Designing a nanobody against a cold shock domain-containing protein

The target is a cold shock domain-containing protein, or one domain of it: MSNIIHGLVKWFDGNRGFGFITPNDGSKEVFVHYSEIKNTHYQVLYEGQEVSYTPFQGMKGNTATNVVVLNS

The binder starts as this nanobody: QVQLVESGGGLVQPGGSLRLSCAASGFTDDIFFMAWFRQAPGKEREGVSWLFLGDDRTTYVDSVKDRFTISRHNANNTVYLQMNMLKPEDTAIYYCAAFILTGTSTRPTIYDYWGQGTQVTVSS

A model of the two together, with the target as the first chain:
Amino acid sequence: MSNIIHGLVKWFDGNRGFGFITPNDGSKEVFVHYSEIKNTHYQVLYEGQEVSYTPFQGMKGNTATNVVVLNS
Amino acid sequence: QVQLVESGGGLVQPGGSLRLSCAASGFTDDIFFMAWFRQAPGKEREGVSWLFLGDDRTTYVDSVKDRFTISRHNANNTVYLQMNMLKPEDTAIYYCAAFILTGTSTRPTIYDYWGQGTQVTVSS
Repeated sequence: MSNIIHGLVKWFDGNRGFGFITPNDGSKEVFVHYSEIKNTHYQVLYEGQEVSYTPFQGMKGNTATNVVVLNS
Repeated sequence: QVQLVESGGGLVQPGGSLRLSCAASGFTDDIFFMAWFRQAPGKEREGVSWLFLGDDRTTYVDSVKDRFTISRHNANNTVYLQMNMLKPEDTAIYYCAAFILTGTSTRPTIYDYWGQGTQVTVSS
């Protein structure tokens, strides 16, 4: 069972479809591609949004999967 | 010198197929992902398809899903875009792009490299 991590969107480039998340646990920033965003209408993130995600341990760095925007 | 060279564009009838190729050379760092973007006249450049080289994961913009397939040749740094069931709305200049993730000891960042583009025209 993969762990779920919370973080804040650092930035997201809507035109190119990717960005980075700052994990709440202080670990290194994680790459996010728009295709992993599960619960927004336009699959776009905005700076400062709180998200949850499952980290993917790639050989080239951490990426976020199953990214869910946490409202309210 | 880093270079991306697209080929395979052309004129095709609606419903037809084309296969685009992108040959990448001169990269000293491992490429994180490669992608195809397109720009239609009067529109902003938009992403079409992505291939993540670490795990071969692929994704597509909804408008081309089930019609386009991104793939790569394991023997070299060539990425393909197979475009089937082409529509007039697919008419655009198609660009190959390569993205490198750095910052293993610092903040992560992405550097991008772009080809010159190849024209695809779908006309009845």

Numbering is sequential along each chain rather than by an antibody scheme. The target site includes the aromatic strand residues Trp11, Phe18, Phe20, Phe31 and His33. With them come loops bearing Arg16, Met59 and Lys60, the stretch from Gly26 to Val30, and a helical turn from Tyr34 to Glu36.

All structures and binding effects here are computed, and none is an experimental measurement. Each mutant is compared with the reference, the best design so far. Initially this is the starting nanobody, which has no reliable modelled position on the target.

What does R57K in the binder's CDR2 do?

Result: The mutant scores below the reference. Lysine keeps the positive charge, but neither design is placed reliably, so contacts cannot explain the difference.

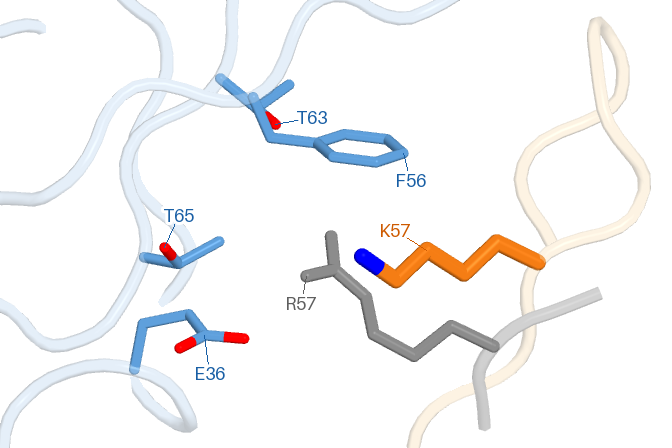
R57K, with the old side chain in gray, the new one in orange, and target Glu36, Phe56, Thr63 and Thr65 in blue. Only one of the repeated predictions is pictured each time, with dashes for its possible hydrogen bonds; only those that persist from model to model count as bonds in the text.

How do F32L, R57T and T104R, one in each CDR, fare together?

Result: They are predicted to weaken binding. CDR1 loses a ring, and a positive charge moves from CDR2 to CDR3. The binding geometry stays uncertain, and the three effects cannot be separated.

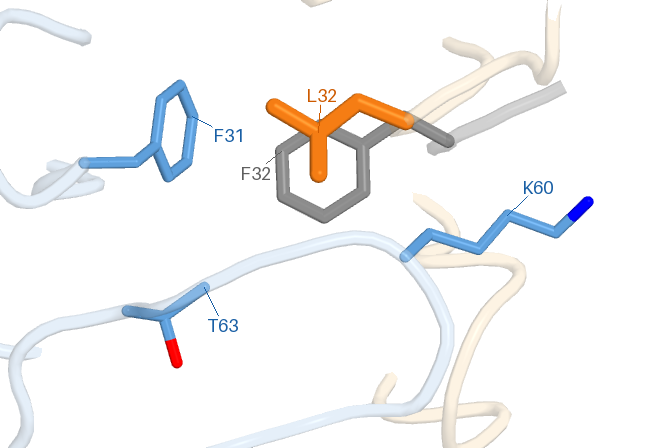
F32L with target Phe31, Lys60 and Thr63.

What follows from D30W in CDR1, T59Q in CDR2 and L101Y in CDR3?

Result: This combination is predicted to impair binding. All three side chains grow, two becoming aromatic, but no dependable interface emerges to interpret.

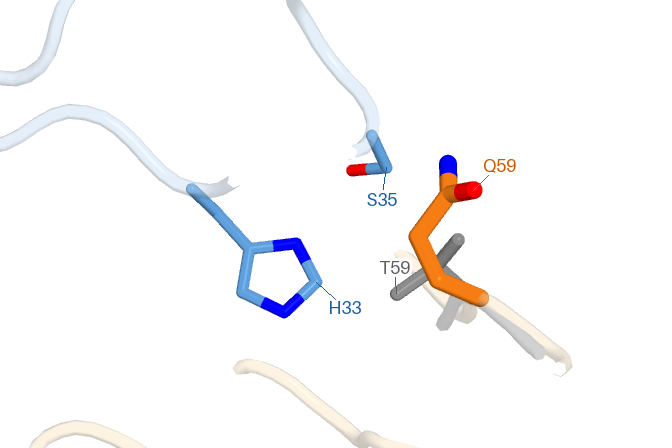
T59Q with target His33 and Ser35.

What if F32L and F33W in CDR1 are combined with L101V in CDR3?

Result: The triple mutant scores below the reference. It resizes three hydrophobic side chains, and with its placement unresolved, the cause is unknown.

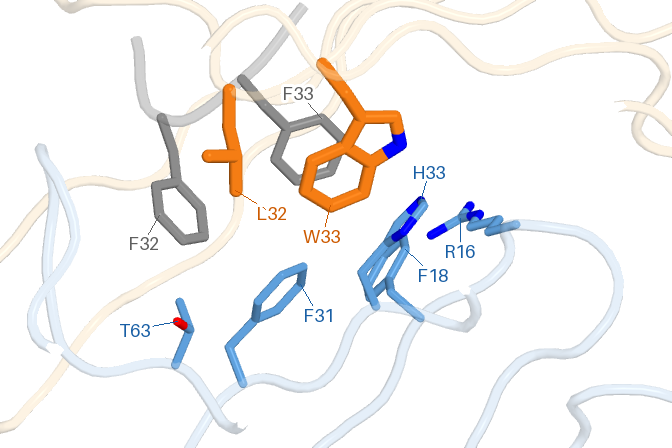
F33W and F32L with target Arg16, Phe18, Phe31 and His33.

How does F99R in CDR3 compare?

Result: Exchanging this ring for a positive charge is predicted to weaken binding. There are no trustworthy contacts to compare, and the starting nanobody remains the reference.

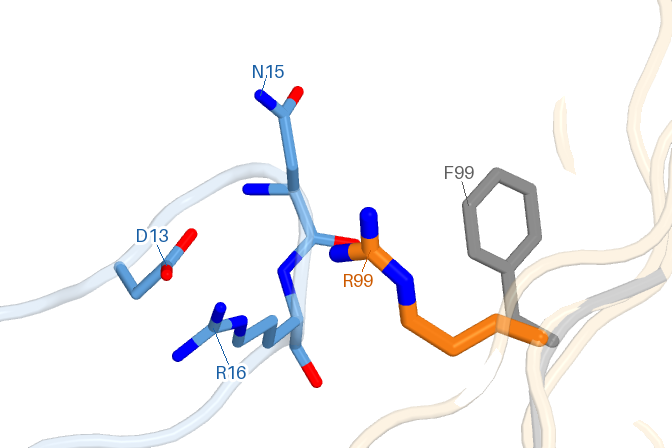
F99R with target Asp13, Asn15 and Arg16, the old binder overlaid on the new pose.

What do S105G and T106K, neighbours in CDR3, do together?

Result: The pair is predicted to improve binding, and this mutant becomes the reference. The nanobody now takes a defined position. Its Lys106 rests against target Gly26 and Lys28 and hydrogen bonds to the Gly26 backbone, while its main chain bonds to that of target Glu29. Binder Gly105 only grazes target Lys28. Glycine's flexibility may let the loop line up with the target strand, though neither substitution is tested alone.

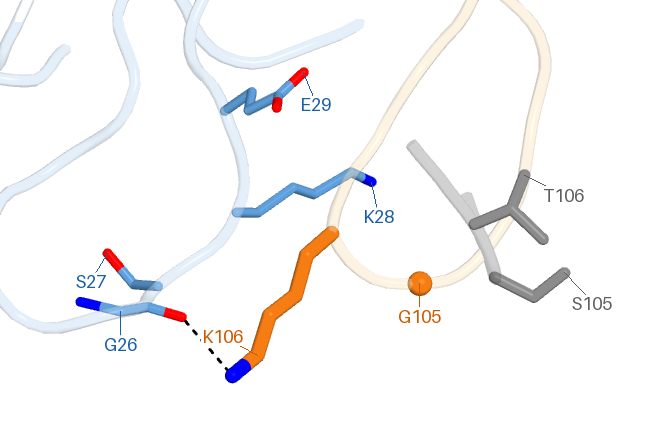
T106K and S105G with target Gly26 through Glu29, the old binder overlaid on the new pose.

What is the effect of F33R in CDR1?

Result: It is predicted to weaken binding greatly. Binder Phe33 lies against target Phe18 and Phe31, whereas the arginine mutant cannot be placed reliably. Those nonpolar rings probably offer too little compensation for burying a charge.

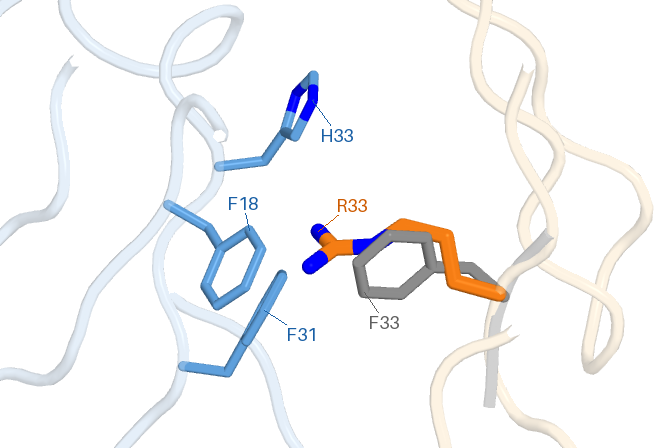
F33R overlaid on the earlier pose, with target Phe18, Phe31 and His33.

How does F99S in CDR3 fare?

Result: The mutant scores far below the reference. Binder Phe99 contacts target Phe18, and with serine the binding geometry becomes uncertain. A small polar side chain presumably cannot cover that ring as phenylalanine does.

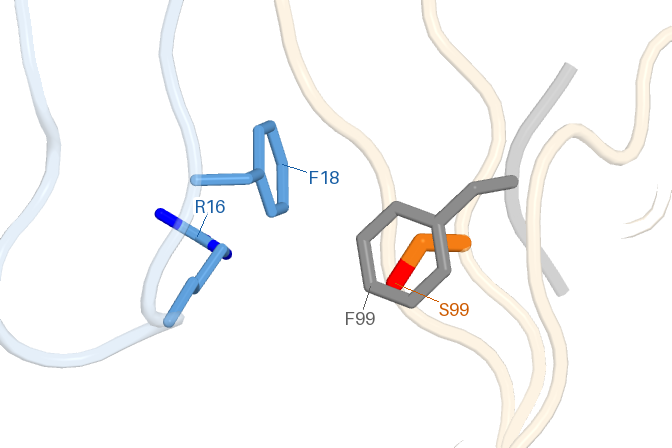
F99S with target Arg16 and Phe18.

What happens with D30I and F33W in CDR1 plus K106H in CDR3?

Result: Together they are predicted to impair binding severely. In the reference, Asp30 forms a salt bridge with target Lys60, Phe33 meets target Phe18 and Phe31, and Lys106 lies along target Gly26 and Lys28. The mutant has no dependable placement. The lost acid, the larger ring or the shorter side chain at 106 could each contribute.

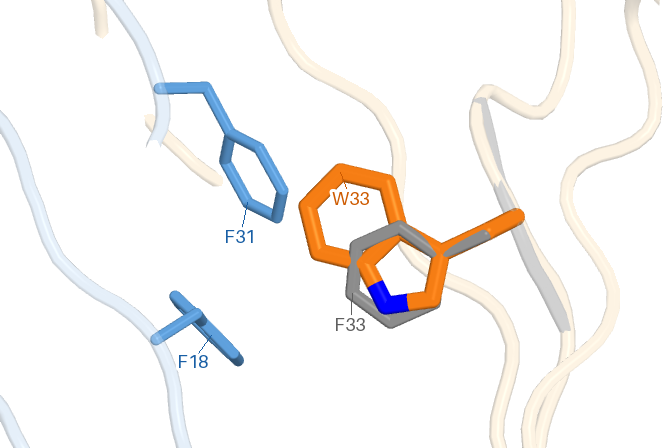
F33W overlaid on the earlier pose, with target Phe18 and Phe31.

What does D112T in CDR3 do?

Result: This substitution scores far below the reference. Binder Asp112 makes a salt bridge with target Arg16, which neutral threonine cannot do, and the modelled complex loses definition. The charge pair probably helps position CDR3.

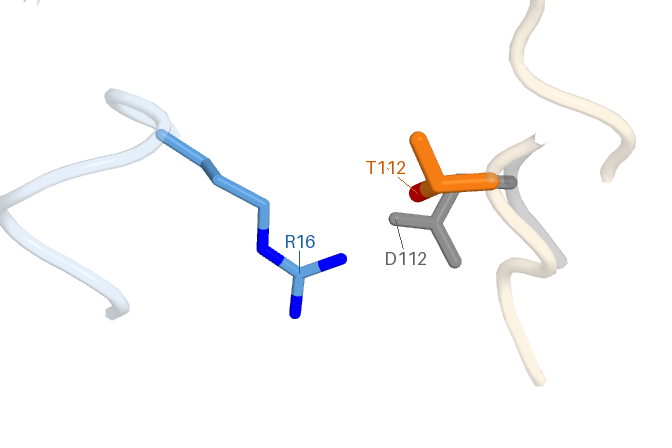
D112T overlaid on the earlier pose, with target Arg16.

How does K106D in CDR3 compare?

Result: Reversing the charge is predicted to weaken binding. Lysine's contacts with target Gly26, Lys28 and Glu29 give way to an uncertain arrangement. Aspartate may be repelled by Glu29, although the nearby positive Lys28 makes that explanation tentative.

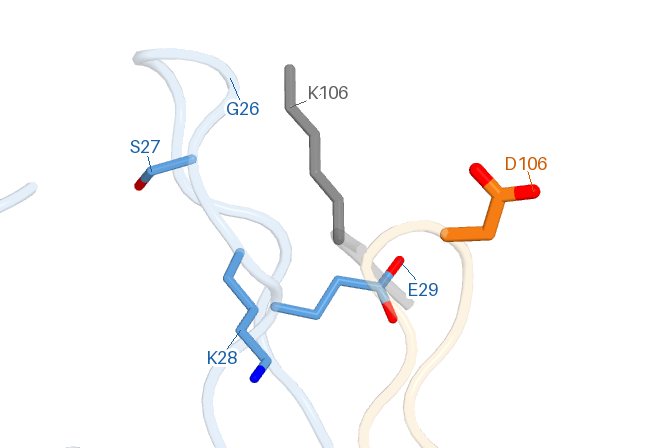
K106D overlaid on the earlier pose, with target Gly26 through Glu29.

What follows from P108L in CDR3?

Result: Leucine is predicted to strengthen binding and is carried forward. Binder Pro108 touches target Phe20, Lys28 and Glu29. Leu108 keeps Phe20 and Glu29, trades Lys28 for Val30, and adds a hydrogen bond from its backbone to Glu29. Unlike proline, leucine has a backbone NH to donate, which may explain the gain along with its hydrophobic reach. Elsewhere, binder Lys106 gains contact with target Ser27, while binder Tyr60 loses a backbone hydrogen bond to target Tyr34.

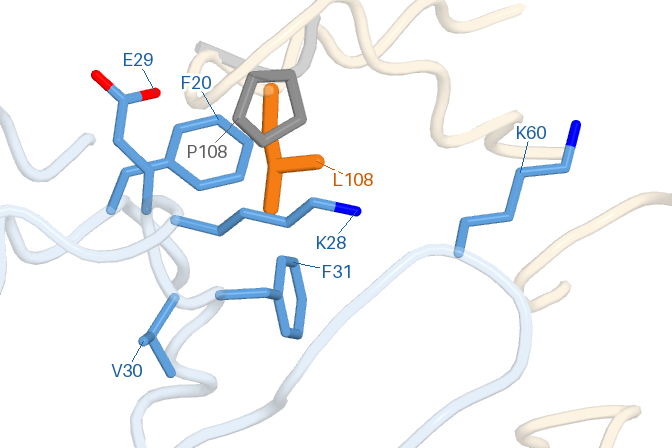
P108L with target Phe20, Lys28, Glu29 and Val30.

What if W50Y and D56G in CDR2 are combined with K106T in CDR3?

Result: The mutant scores above the reference and replaces it. Like tryptophan, binder Tyr50 sits against target His33 and Tyr34, but its hydrogen bond goes to the backbone of target Arg16 instead of His33. Binder position 56 makes no lasting contact before or after.

Back to its original threonine, binder position 106 loses target Gly26 but keeps Ser27, Lys28 and the main-chain bond with Glu29, so lysine is dispensable in this setting. Binder Ile110 also loses contact with target Phe31. These contacts do not reveal which substitution supplies the gain.

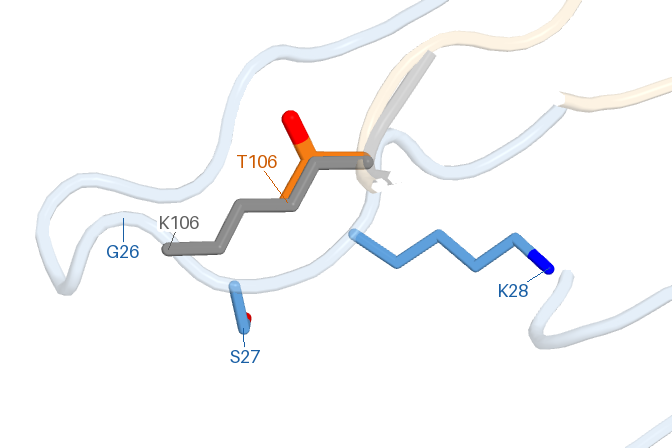
K106T with target Gly26, Ser27 and Lys28.

What is the effect of F32D in CDR1?

Result: It is predicted to improve binding and joins the reference. Binder Phe32 touches target Phe31, whereas Asp32 lies against target Met59 and Lys60 and forms a salt bridge with the lysine. Binder Phe33 and Phe52 now also reach Met59, and binder Leu101 reaches Phe31. The likely benefit is a new charge pair, with other side chains making up for the missing ring.

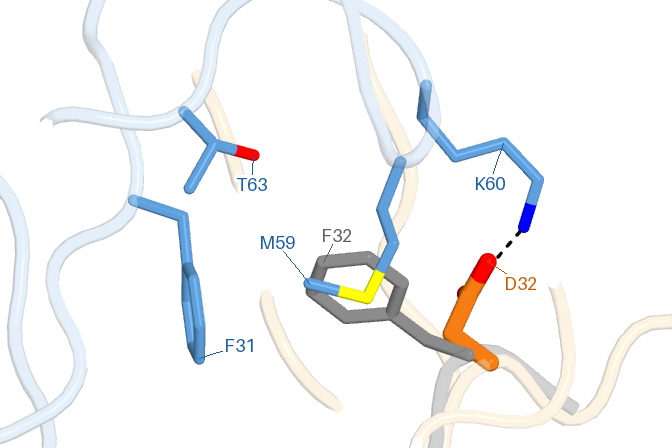
F32D with target Phe31, Met59, Lys60 and Thr63.

How do F99V, T109E and D112S, all in CDR3, fare together?

Result: They score far below the reference. Binder Phe99 contacts target Phe18, Thr109 just brushes target Phe20, and Asp112 pairs with target Arg16, while the mutant has no reliable placement. The earlier single substitutions make 99 and 112 plausible causes, but the effect of T109E is unknown.

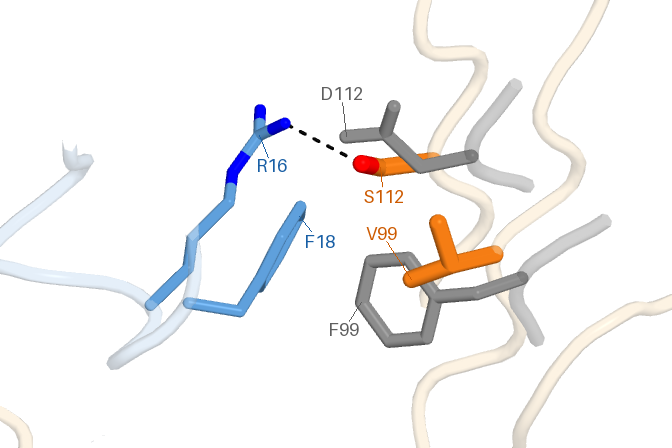
D112S and F99V with target Arg16 and Phe18.

What does R57L in CDR2 do?

Result: Leucine here is predicted to impair binding sharply and is not kept. Binder Arg57 hydrogen bonds to target Ser35 and forms a salt bridge with target Glu36. A leucine side chain can do neither, which probably explains why the nanobody's position becomes uncertain.

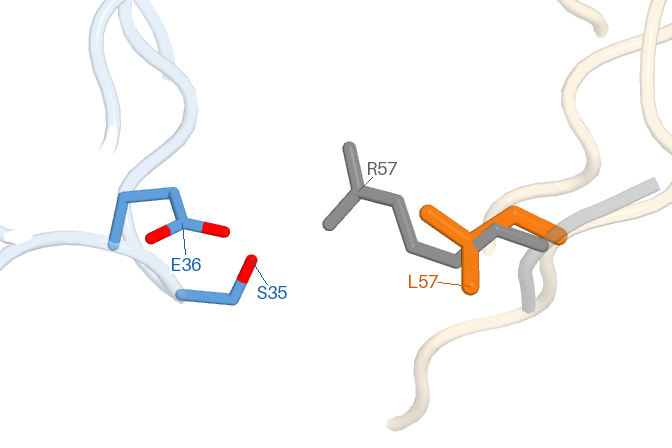
R57L overlaid on the earlier pose, with target Ser35 and Glu36.

The best design carries F32D, W50Y, D56G, S105G and P108L. It scores far above the start, with moderate confidence in its predicted interface.

Its sequence is: QVQLVESGGGLVQPGGSLRLSCAASGFTDDIDFMAWFRQAPGKEREGVSYLFLGDGRTTYVDSVKDRFTISRHNANNTVYLQMNMLKPEDTAIYYCAAFILTGTGTRLTIYDYWGQGTQVTVSS

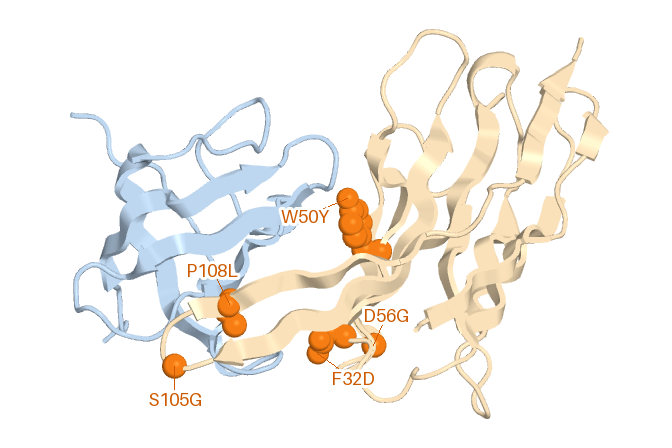
The final complex, with the target in pale blue, the binder in pale orange, and side chains that differ from the start as orange spheres.

Against this target, the predictions favor hydrophobic cover for the aromatic strands. Binder Phe33 meets target Phe18, Phe31 and Met59, and binder Phe99 meets Phe18. Phenylalanine is the preferred residue among those tried at both positions. Binder Tyr50, Phe52, Leu101 and Ile110 extend this cover, though none is tested alone.

Around that core, they favor complementary charges: binder Asp32 for target Lys60, binder Arg57 for target Glu36, and binder Asp112 for target Arg16. They also favor a CDR3 whose backbone hydrogen bonds to target Glu29, with leucine at 108 and threonine or lysine at 106, in designs that carry Gly105.

The choices predicted to be unfavorable in the binder are arginine at 33, serine or arginine at 99, aspartate at 106, proline rather than leucine at 108, and loss of the charge at 57 or 112.